Biochemist: Which surface does this 66-residue minibinder cover on metallo-beta-lactamase domain-containing protein 1, from an Actinomycetes bacterium?

The target sequence: MAELHVLSEGYVREDGERVASTVTFVRDGGALIVIDPGMVASRERILEPLAALGVRPEDVTDVVLSHHHPDHAMHAGLFASARVHDHWAWYRGDRWAEREAEGFHLGPDVWLMGTPGHTAEDVSTVVRTAQGLVVCTHLWWDASGPAEDPLAEDPRALHASRARVLSLPELARIVPGHGPAFTPGPGTPS

The starting binder: GKFTEKEKRRLKYMMYISMIYMYEDLYEAAEEEDGELSEEEVQQLYRMIQRMYQQMQEQLERILEQ

A model of the two together, with the target as the first chain:
């Protein structure tokens, strides 16, 4: 079973003038994974919670970018030893390796899922925990949705991807792009 | 066109990775010059990089569609 820790809760504040990604850490055996190390008020908002978990930046094995908007990616450079993943590939040092994101495992209990909508190339991370599945995803900014993502490149694909995630057996929690983790339910925008 | 789909994806990925490392270098240079950045200084750096991303992505898309 994997452990999941939200390092920094994201937000959209002041009518979009202040934006931060939700930054998440996952441990699954030897896999030490940071998801969406993007815009935060300072890099200490990422580094201090990691240090409290006994994790140095050089220990991180993988970074996952849900998509390439800078607010989700800008601090990926803190993790110089990591494979940096997007939908199409991972990159580390002078190596670039294509692979299918759908079903790609970073550890026994952590895998990627293609979830287009906000961008054509969005990827979500599925984490099997003792409490059920947690999906780290930009399909929702926060628990309220929004119902219609005004920045989505393909709204029909976004709603199809939301439906696919909400249909996952044992889905327990969603970690959204710009808010705290939440429990999906009948009121969750689909 | 000039580029296969695989080549287009590789070029986009290399552009994105280059921007991540450029941001890291700019952040470190600013800290060396002025010390620890305030939250407002980090927001200003973010907005600058976001504008650069948009401009470069638009230019790359035009090149790839020729």

Structural biologist: The binder's first helix runs from the target's Trp88, Tyr91 and Trp96 past His68 toward Arg43. Its second lies over the target's Met39, Pro70 and Met74. The structures and the effect of every sequence change are computed predictions, not measurements.

Biochemist: Binder Tyr27, in the first helix, rests against target Arg43. Is Tyr27Glu likely to reinforce the interaction?

Structural biologist: No, it likely undermines it, so the starting sequence remains our working design. The mutant has no reliable pose. Glutamate could pair with arginine, but a flat ring may suit this spot better.

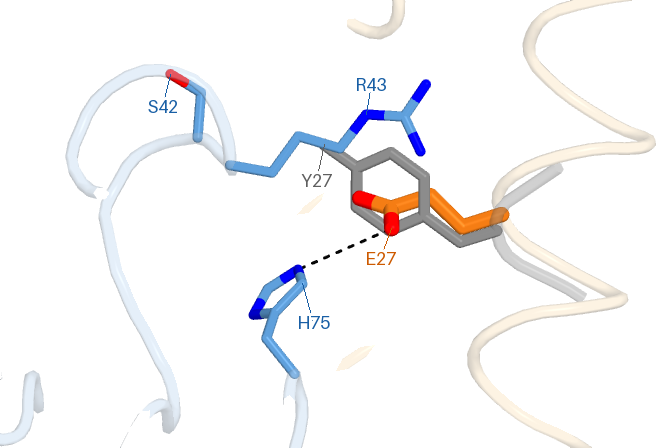
Tyr27Glu near target Ser42, Arg43 and His75, with the old side chain gray, the new one orange and target residues blue. Each close-up shows one of several predicted models, with close polar atoms joined by dashes; the text goes by what most predictions agree on, which may be fewer bonds.

Biochemist: In the second helix, Tyr46 touches target Met39, Pro70, Asp71 and Met74. Does Tyr46Gln weaken or strengthen the grip?

Structural biologist: Neither, the predicted grip is essentially unchanged, and tyrosine stays. Glutamine keeps both methionine contacts and hydrogen-bonds to the backbone of target Val40, perhaps compensating for the lost ring.

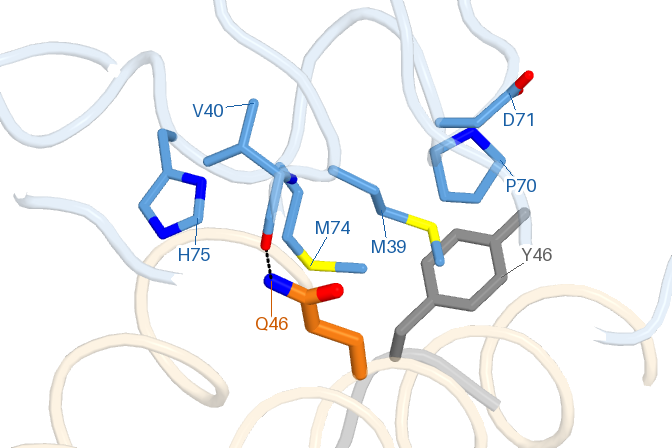
Tyr46Gln with target Met39, Val40, Pro70 and Met74.

Biochemist: Ile20, in the first helix, meets target Ala73 and Ala76. Is Ile20Tyr predicted to improve on the working design?

Structural biologist: Yes, and it is carried forward. Tyrosine keeps both alanines, reaches target Leu65 and Met74, and hydrogen-bonds to target His68. It probably fills space that isoleucine leaves empty, with a partner for its hydroxyl.

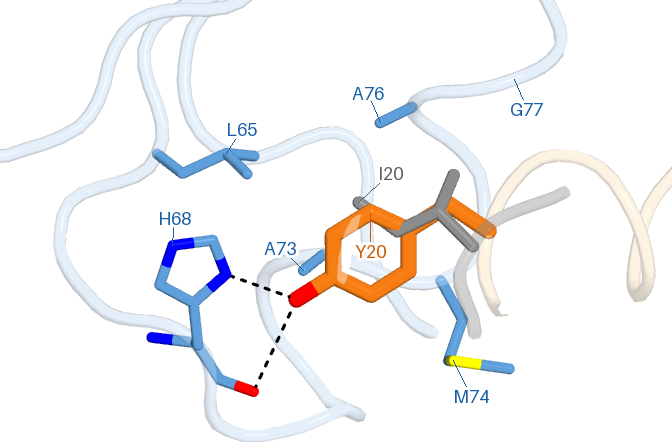
Ile20Tyr among target Leu65, His68, Ala73, Met74 and Ala76.

Biochemist: Glu36, in the binder's connecting loop, sits near the like charge of target Glu44. What does Glu36Arg do to affinity?

Structural biologist: It raises the predicted affinity and joins the working design. Arginine forms a salt bridge with Glu44, so a likely repulsion becomes an attraction.

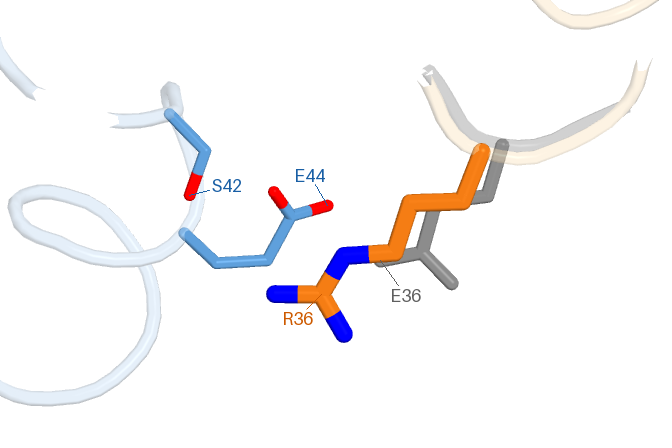
Glu36Arg beside target Ser42 and Glu44.

Biochemist: Early in the first helix, Lys6 lies against target Trp96 and Glu98. Should Lys6Pro reinforce the interaction?

Structural biologist: No, it is likely left as is, and we keep lysine. Proline only grazes Glu98, suggesting that the lysine's contacts matter little. Proline also tends to be least disruptive near a helix's start.

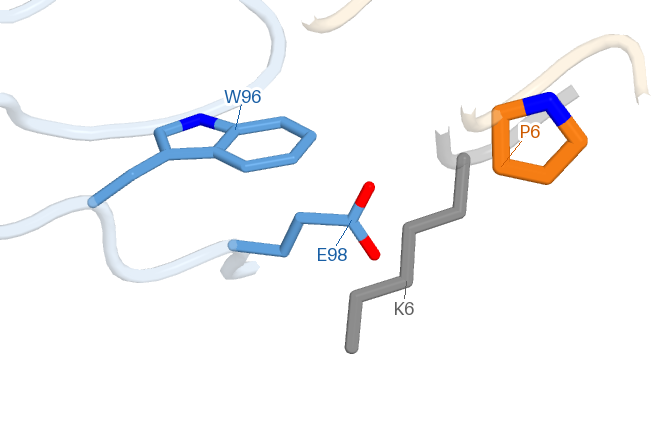
Lys6Pro near target Trp96 and Glu98.

Biochemist: Take that lysine together with Tyr27, which now touches target Arg43 and His75 and hydrogen-bonds to the Arg43 backbone. Does Lys6Ile/Tyr27Phe loosen or tighten the grip?

Structural biologist: It tightens the modelled grip, and both replacements stay. Ile6 hardly reaches target Glu98, while Phe27 keeps both ring contacts, so the hydroxyl seems dispensable. Binder Tyr46 also trades its hydrogen bond to the target Asp71 backbone for bonds to target His75 and the Val40 backbone. Neither replacement can be credited alone.

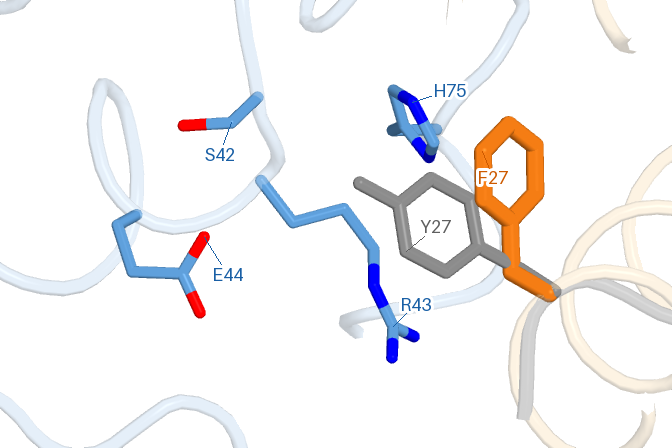
Tyr27Phe with target Arg43 and His75.

Biochemist: Binder Gln43, in the second helix, leans on target Arg18. Is the Gln43Asn mutant predicted to be an improvement?

Structural biologist: No, a step backward, so glutamine stays. Asparagine is one carbon shorter and scarcely reaches Arg18, and binder Glu39 loses its salt bridge to target Arg45. Those losses apparently outweigh a new bridge from binder Arg47 to target Glu17.

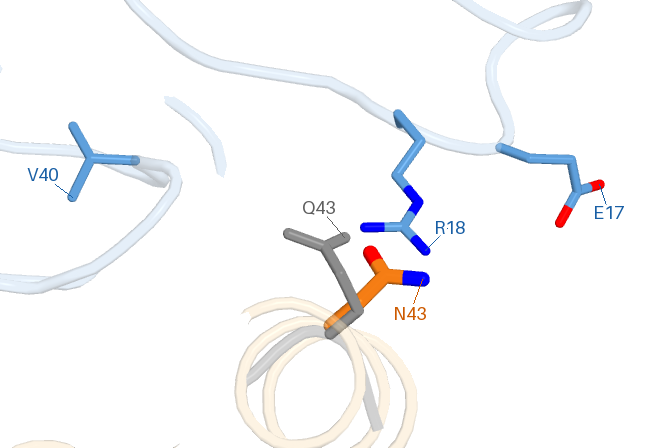
Gln43Asn near target Glu17, Arg18 and Val40.

Biochemist: In the first helix, Arg9 touches target Trp88 and pairs with Glu98. Glu24 pairs with target Arg43, hydrogen-bonds to His75 and contacts Gly77 and Leu78. How does Arg9Glu/Glu24Ile affect affinity?

Structural biologist: Predicted affinity falls sharply, no dependable pose emerges, and we discard the mutant. Glu9 would bring negative charge toward an acidic patch, and Ile24 can make neither polar interaction. Either could be responsible.

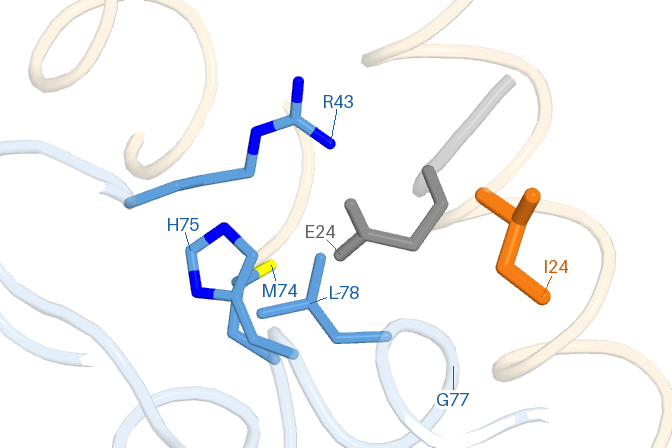
Glu24Ile near target Arg43, His75, Gly77 and Leu78.

Biochemist: Ile49, in the second helix, sits against target Met74. Is Ile49Val likely to reinforce the interaction?

Structural biologist: No, it likely undermines it, and isoleucine stays. Valine still touches Met74, while distant binder Arg9 loses its bridge to target Glu98. The smaller side chain may fit less snugly, but the contacts offer no clear explanation.

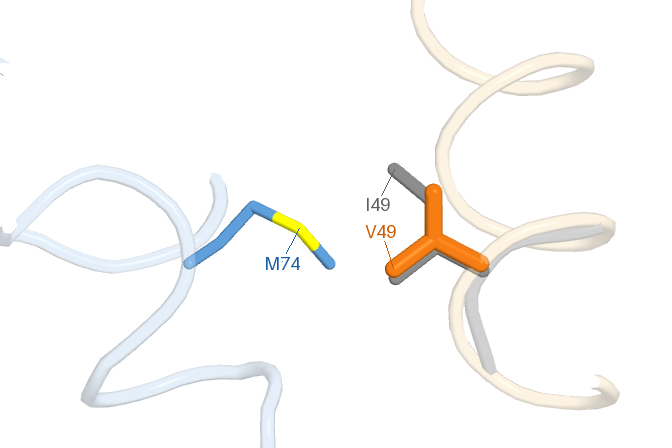
Ile49Val against target Met74.

Biochemist: In the same helix, Val42 only brushes target Val40 and Ala41. Does Val42Thr weaken or strengthen the grip?

Structural biologist: It strengthens the predicted grip and enters the working design. Threonine settles against target Ser42, and binder Gln43 gains a hydrogen bond to the target Val40 backbone. A hydroxyl on a side chain of similar size may suit this partly polar edge.

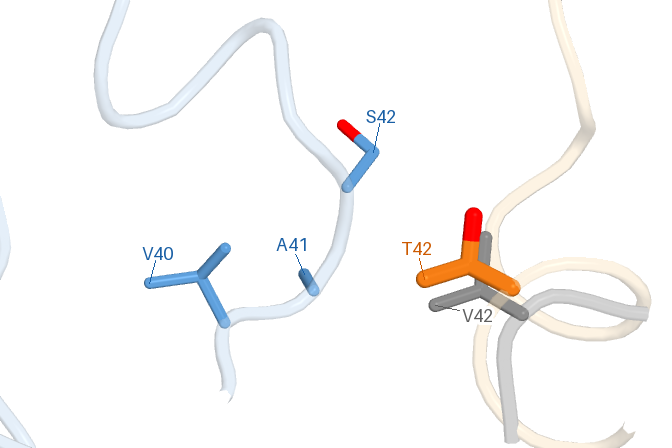
Val42Thr beside target Val40, Ala41 and Ser42.

Biochemist: Binder Phe27 covers target Arg43 and His75. Is Phe27Thr predicted to be an improvement?

Structural biologist: No, a large step backward, so phenylalanine remains. Threonine touches Arg43 but misses His75, and binder Glu24 stops packing against that histidine too. Together with the glutamate mutant, this suggests that position 27 needs a broad ring.

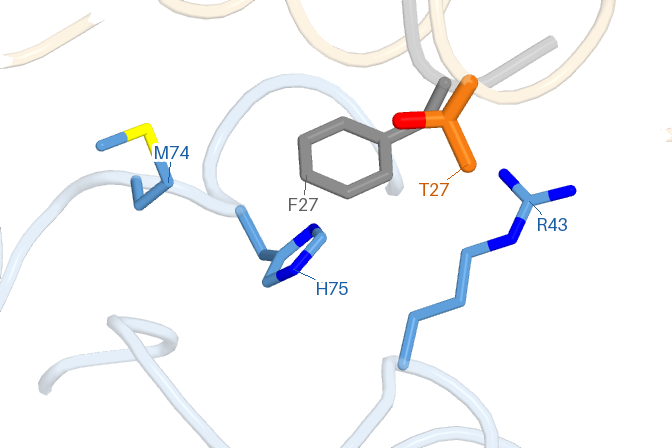
Phe27Thr near target Arg43, Met74 and His75.

Biochemist: In the first helix, Tyr13 contacts target His68, Trp88 and Tyr91 and hydrogen-bonds to Glu121, while Ala29 has no lasting target contact. In the second, Tyr53 touches target Pro70. What does Tyr13Asp/Ala29Glu/Tyr53His do to affinity?

Structural biologist: It raises the computed affinity, and all three carry forward. Asp13 hydrogen-bonds to target Trp88, Glu29 still has no steady partner, and His53 keeps Pro70. Binder Arg9 now pairs with target Glu121, perhaps offsetting the awkward placement of Asp13 near that residue and target Asp86. The individual contributions cannot be separated.

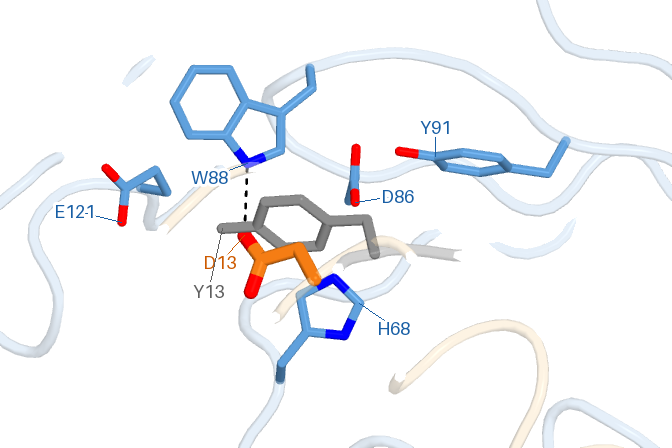
Tyr13Asp among target His68, Asp86, Trp88, Tyr91 and Glu121.

Biochemist: Binder Tyr46 now contacts target Met39, Met74 and His75, hydrogen-bonding to His75 and the Val40 backbone. Would Tyr46Leu reinforce the interaction?

Structural biologist: No, it is expected to undermine it, and we keep tyrosine. Leucine retains only Met74. Since glutamine was tolerated in an earlier design, the site may need reach and a polar tip more than a ring.

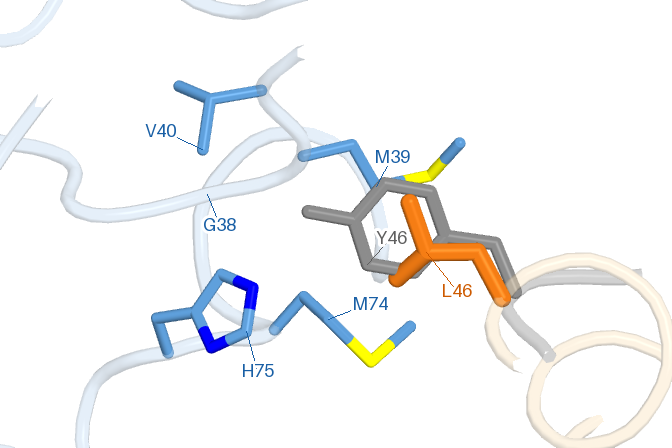
Tyr46Leu near target Met39, Val40, Met74 and His75.

Biochemist: Met14, in the first helix, skims target Tyr91 and Trp96. In the second, Gln50 touches target Met39 and Gln54 has no consistent partner. How does the grip respond to Met14Arg/Gln50Ile/Gln54Glu?

Structural biologist: The predicted grip is essentially unchanged, so none is adopted. Arg14 lies against both rings, Ile50 keeps Met39, and Glu54 remains unengaged. Binder Arg9 gains a bridge to target Glu153, but binder Arg10 loses a hydrogen bond to target Tyr91, so gains and losses may cancel.

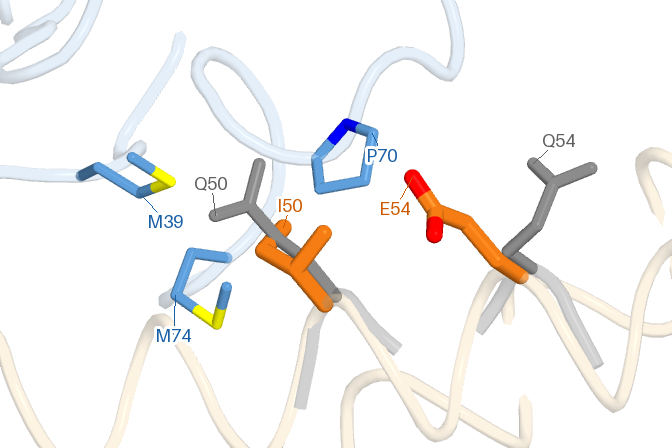
Gln50Ile and Gln54Glu near target Met39, Pro70 and Met74.

Biochemist: Binder Arg9 pairs with target Glu121, and Tyr46 has the contacts we just discussed. Is Arg9Asn/Tyr46Ser predicted to beat the working design?

Structural biologist: No, it is a step backward and is dropped. Asn9 offers Glu121 a hydrogen bond in place of the salt bridge. Ser46 touches both target methionines but makes neither of tyrosine's hydrogen bonds. Both losses plausibly contribute.

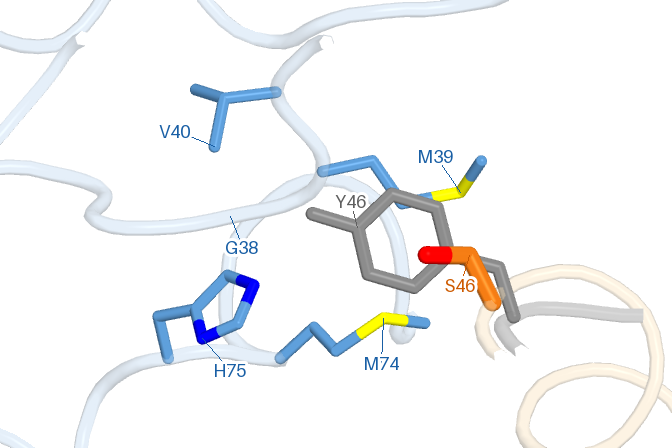
Tyr46Ser near target Met39, Val40, Met74 and His75.

Biochemist: In the binder's loop, Arg36 forms its salt bridge with target Glu44. What does Arg36Thr do to affinity?

Structural biologist: It leaves predicted affinity about the same, and arginine stays. Threonine makes only glancing contact with Glu44, so the earlier gain probably owes more to removing glutamate than to adding a bridge.

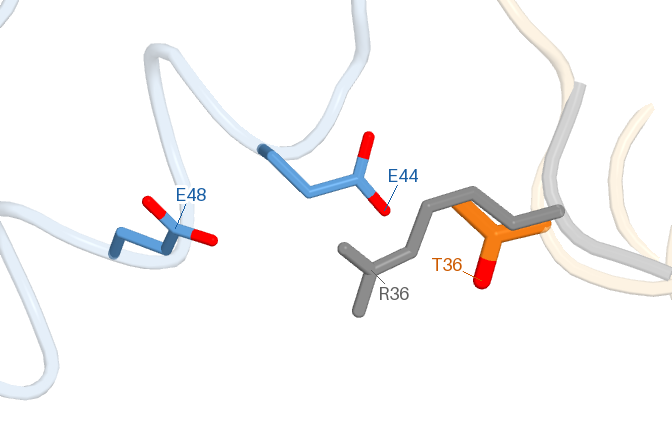
Arg36Thr near target Glu44 and Glu48.

Biochemist: Along the first helix, Arg9 pairs with target Glu121, Leu11 has no regular target contact, and Met14 skims target Tyr91 and Trp96. Is Arg9Glu/Leu11Arg/Met14Arg likely to reinforce the interaction?

Structural biologist: No, it likely undermines it severely, and the working design stands. The mutant cannot be placed with confidence. Arg9Glu appears in another large loss, making charge repulsion a suspect, but it is never tested alone, and Leu11Arg could disturb the binder's own packing.

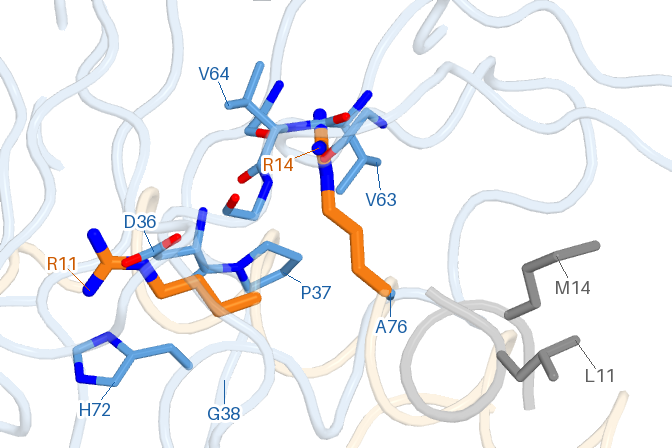
Met14Arg and Leu11Arg, laid onto the earlier design's pose, with target residues including Asp36, Leu65, His72 and His85.

Biochemist: Which design comes out best overall?

Structural biologist: The one carrying Lys6Ile/Tyr13Asp/Ile20Tyr/Tyr27Phe/Ala29Glu/Glu36Arg/Val42Thr/Tyr53His. It is predicted to bind far better than the start, with a confidently modelled interface.

Its sequence: GKFTEIEKRRLKDMMYISMYYMYEDLFEEAEEEDGRLSEEETQQLYRMIQRMHQQMQEQLERILEQ

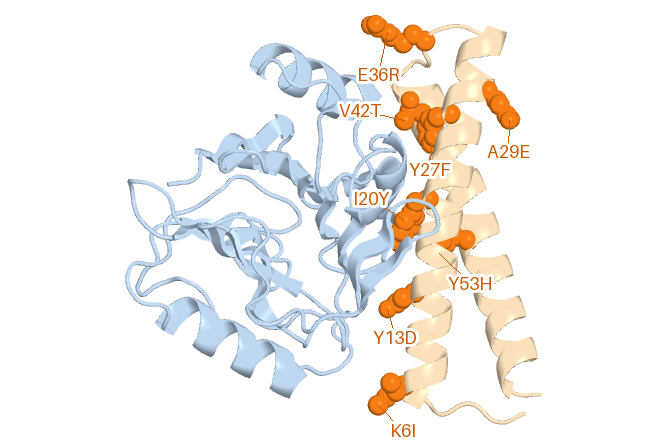
The final complex, with the target pale blue, the binder pale orange and side chains that differ from the start as orange spheres.

Biochemist: So what does this target want from a binder?

Structural biologist: On the first helix, the predictions favor tyrosine at 20, reaching target Leu65 and His68, and an aromatic ring at 27 over target Arg43 and His75. Arginine at 9, facing the target's acidic patch, and glutamate at 24, pairing with target Arg43, look worth keeping, though that evidence comes from combined replacements.

On the second helix, they favor a long side chain with a polar tip at 46, spanning target Met39 and Met74 and bonding to the Val40 backbone. They also prefer threonine at 42, glutamine at 43 and isoleucine at 49, while position 6 in the first helix seems permissive.

They argue against glutamate at 36 beside target Glu44, and probably at 9. Also avoid losing the ring at 27, putting leucine at 46, or shortening the side chains at 43 and 49.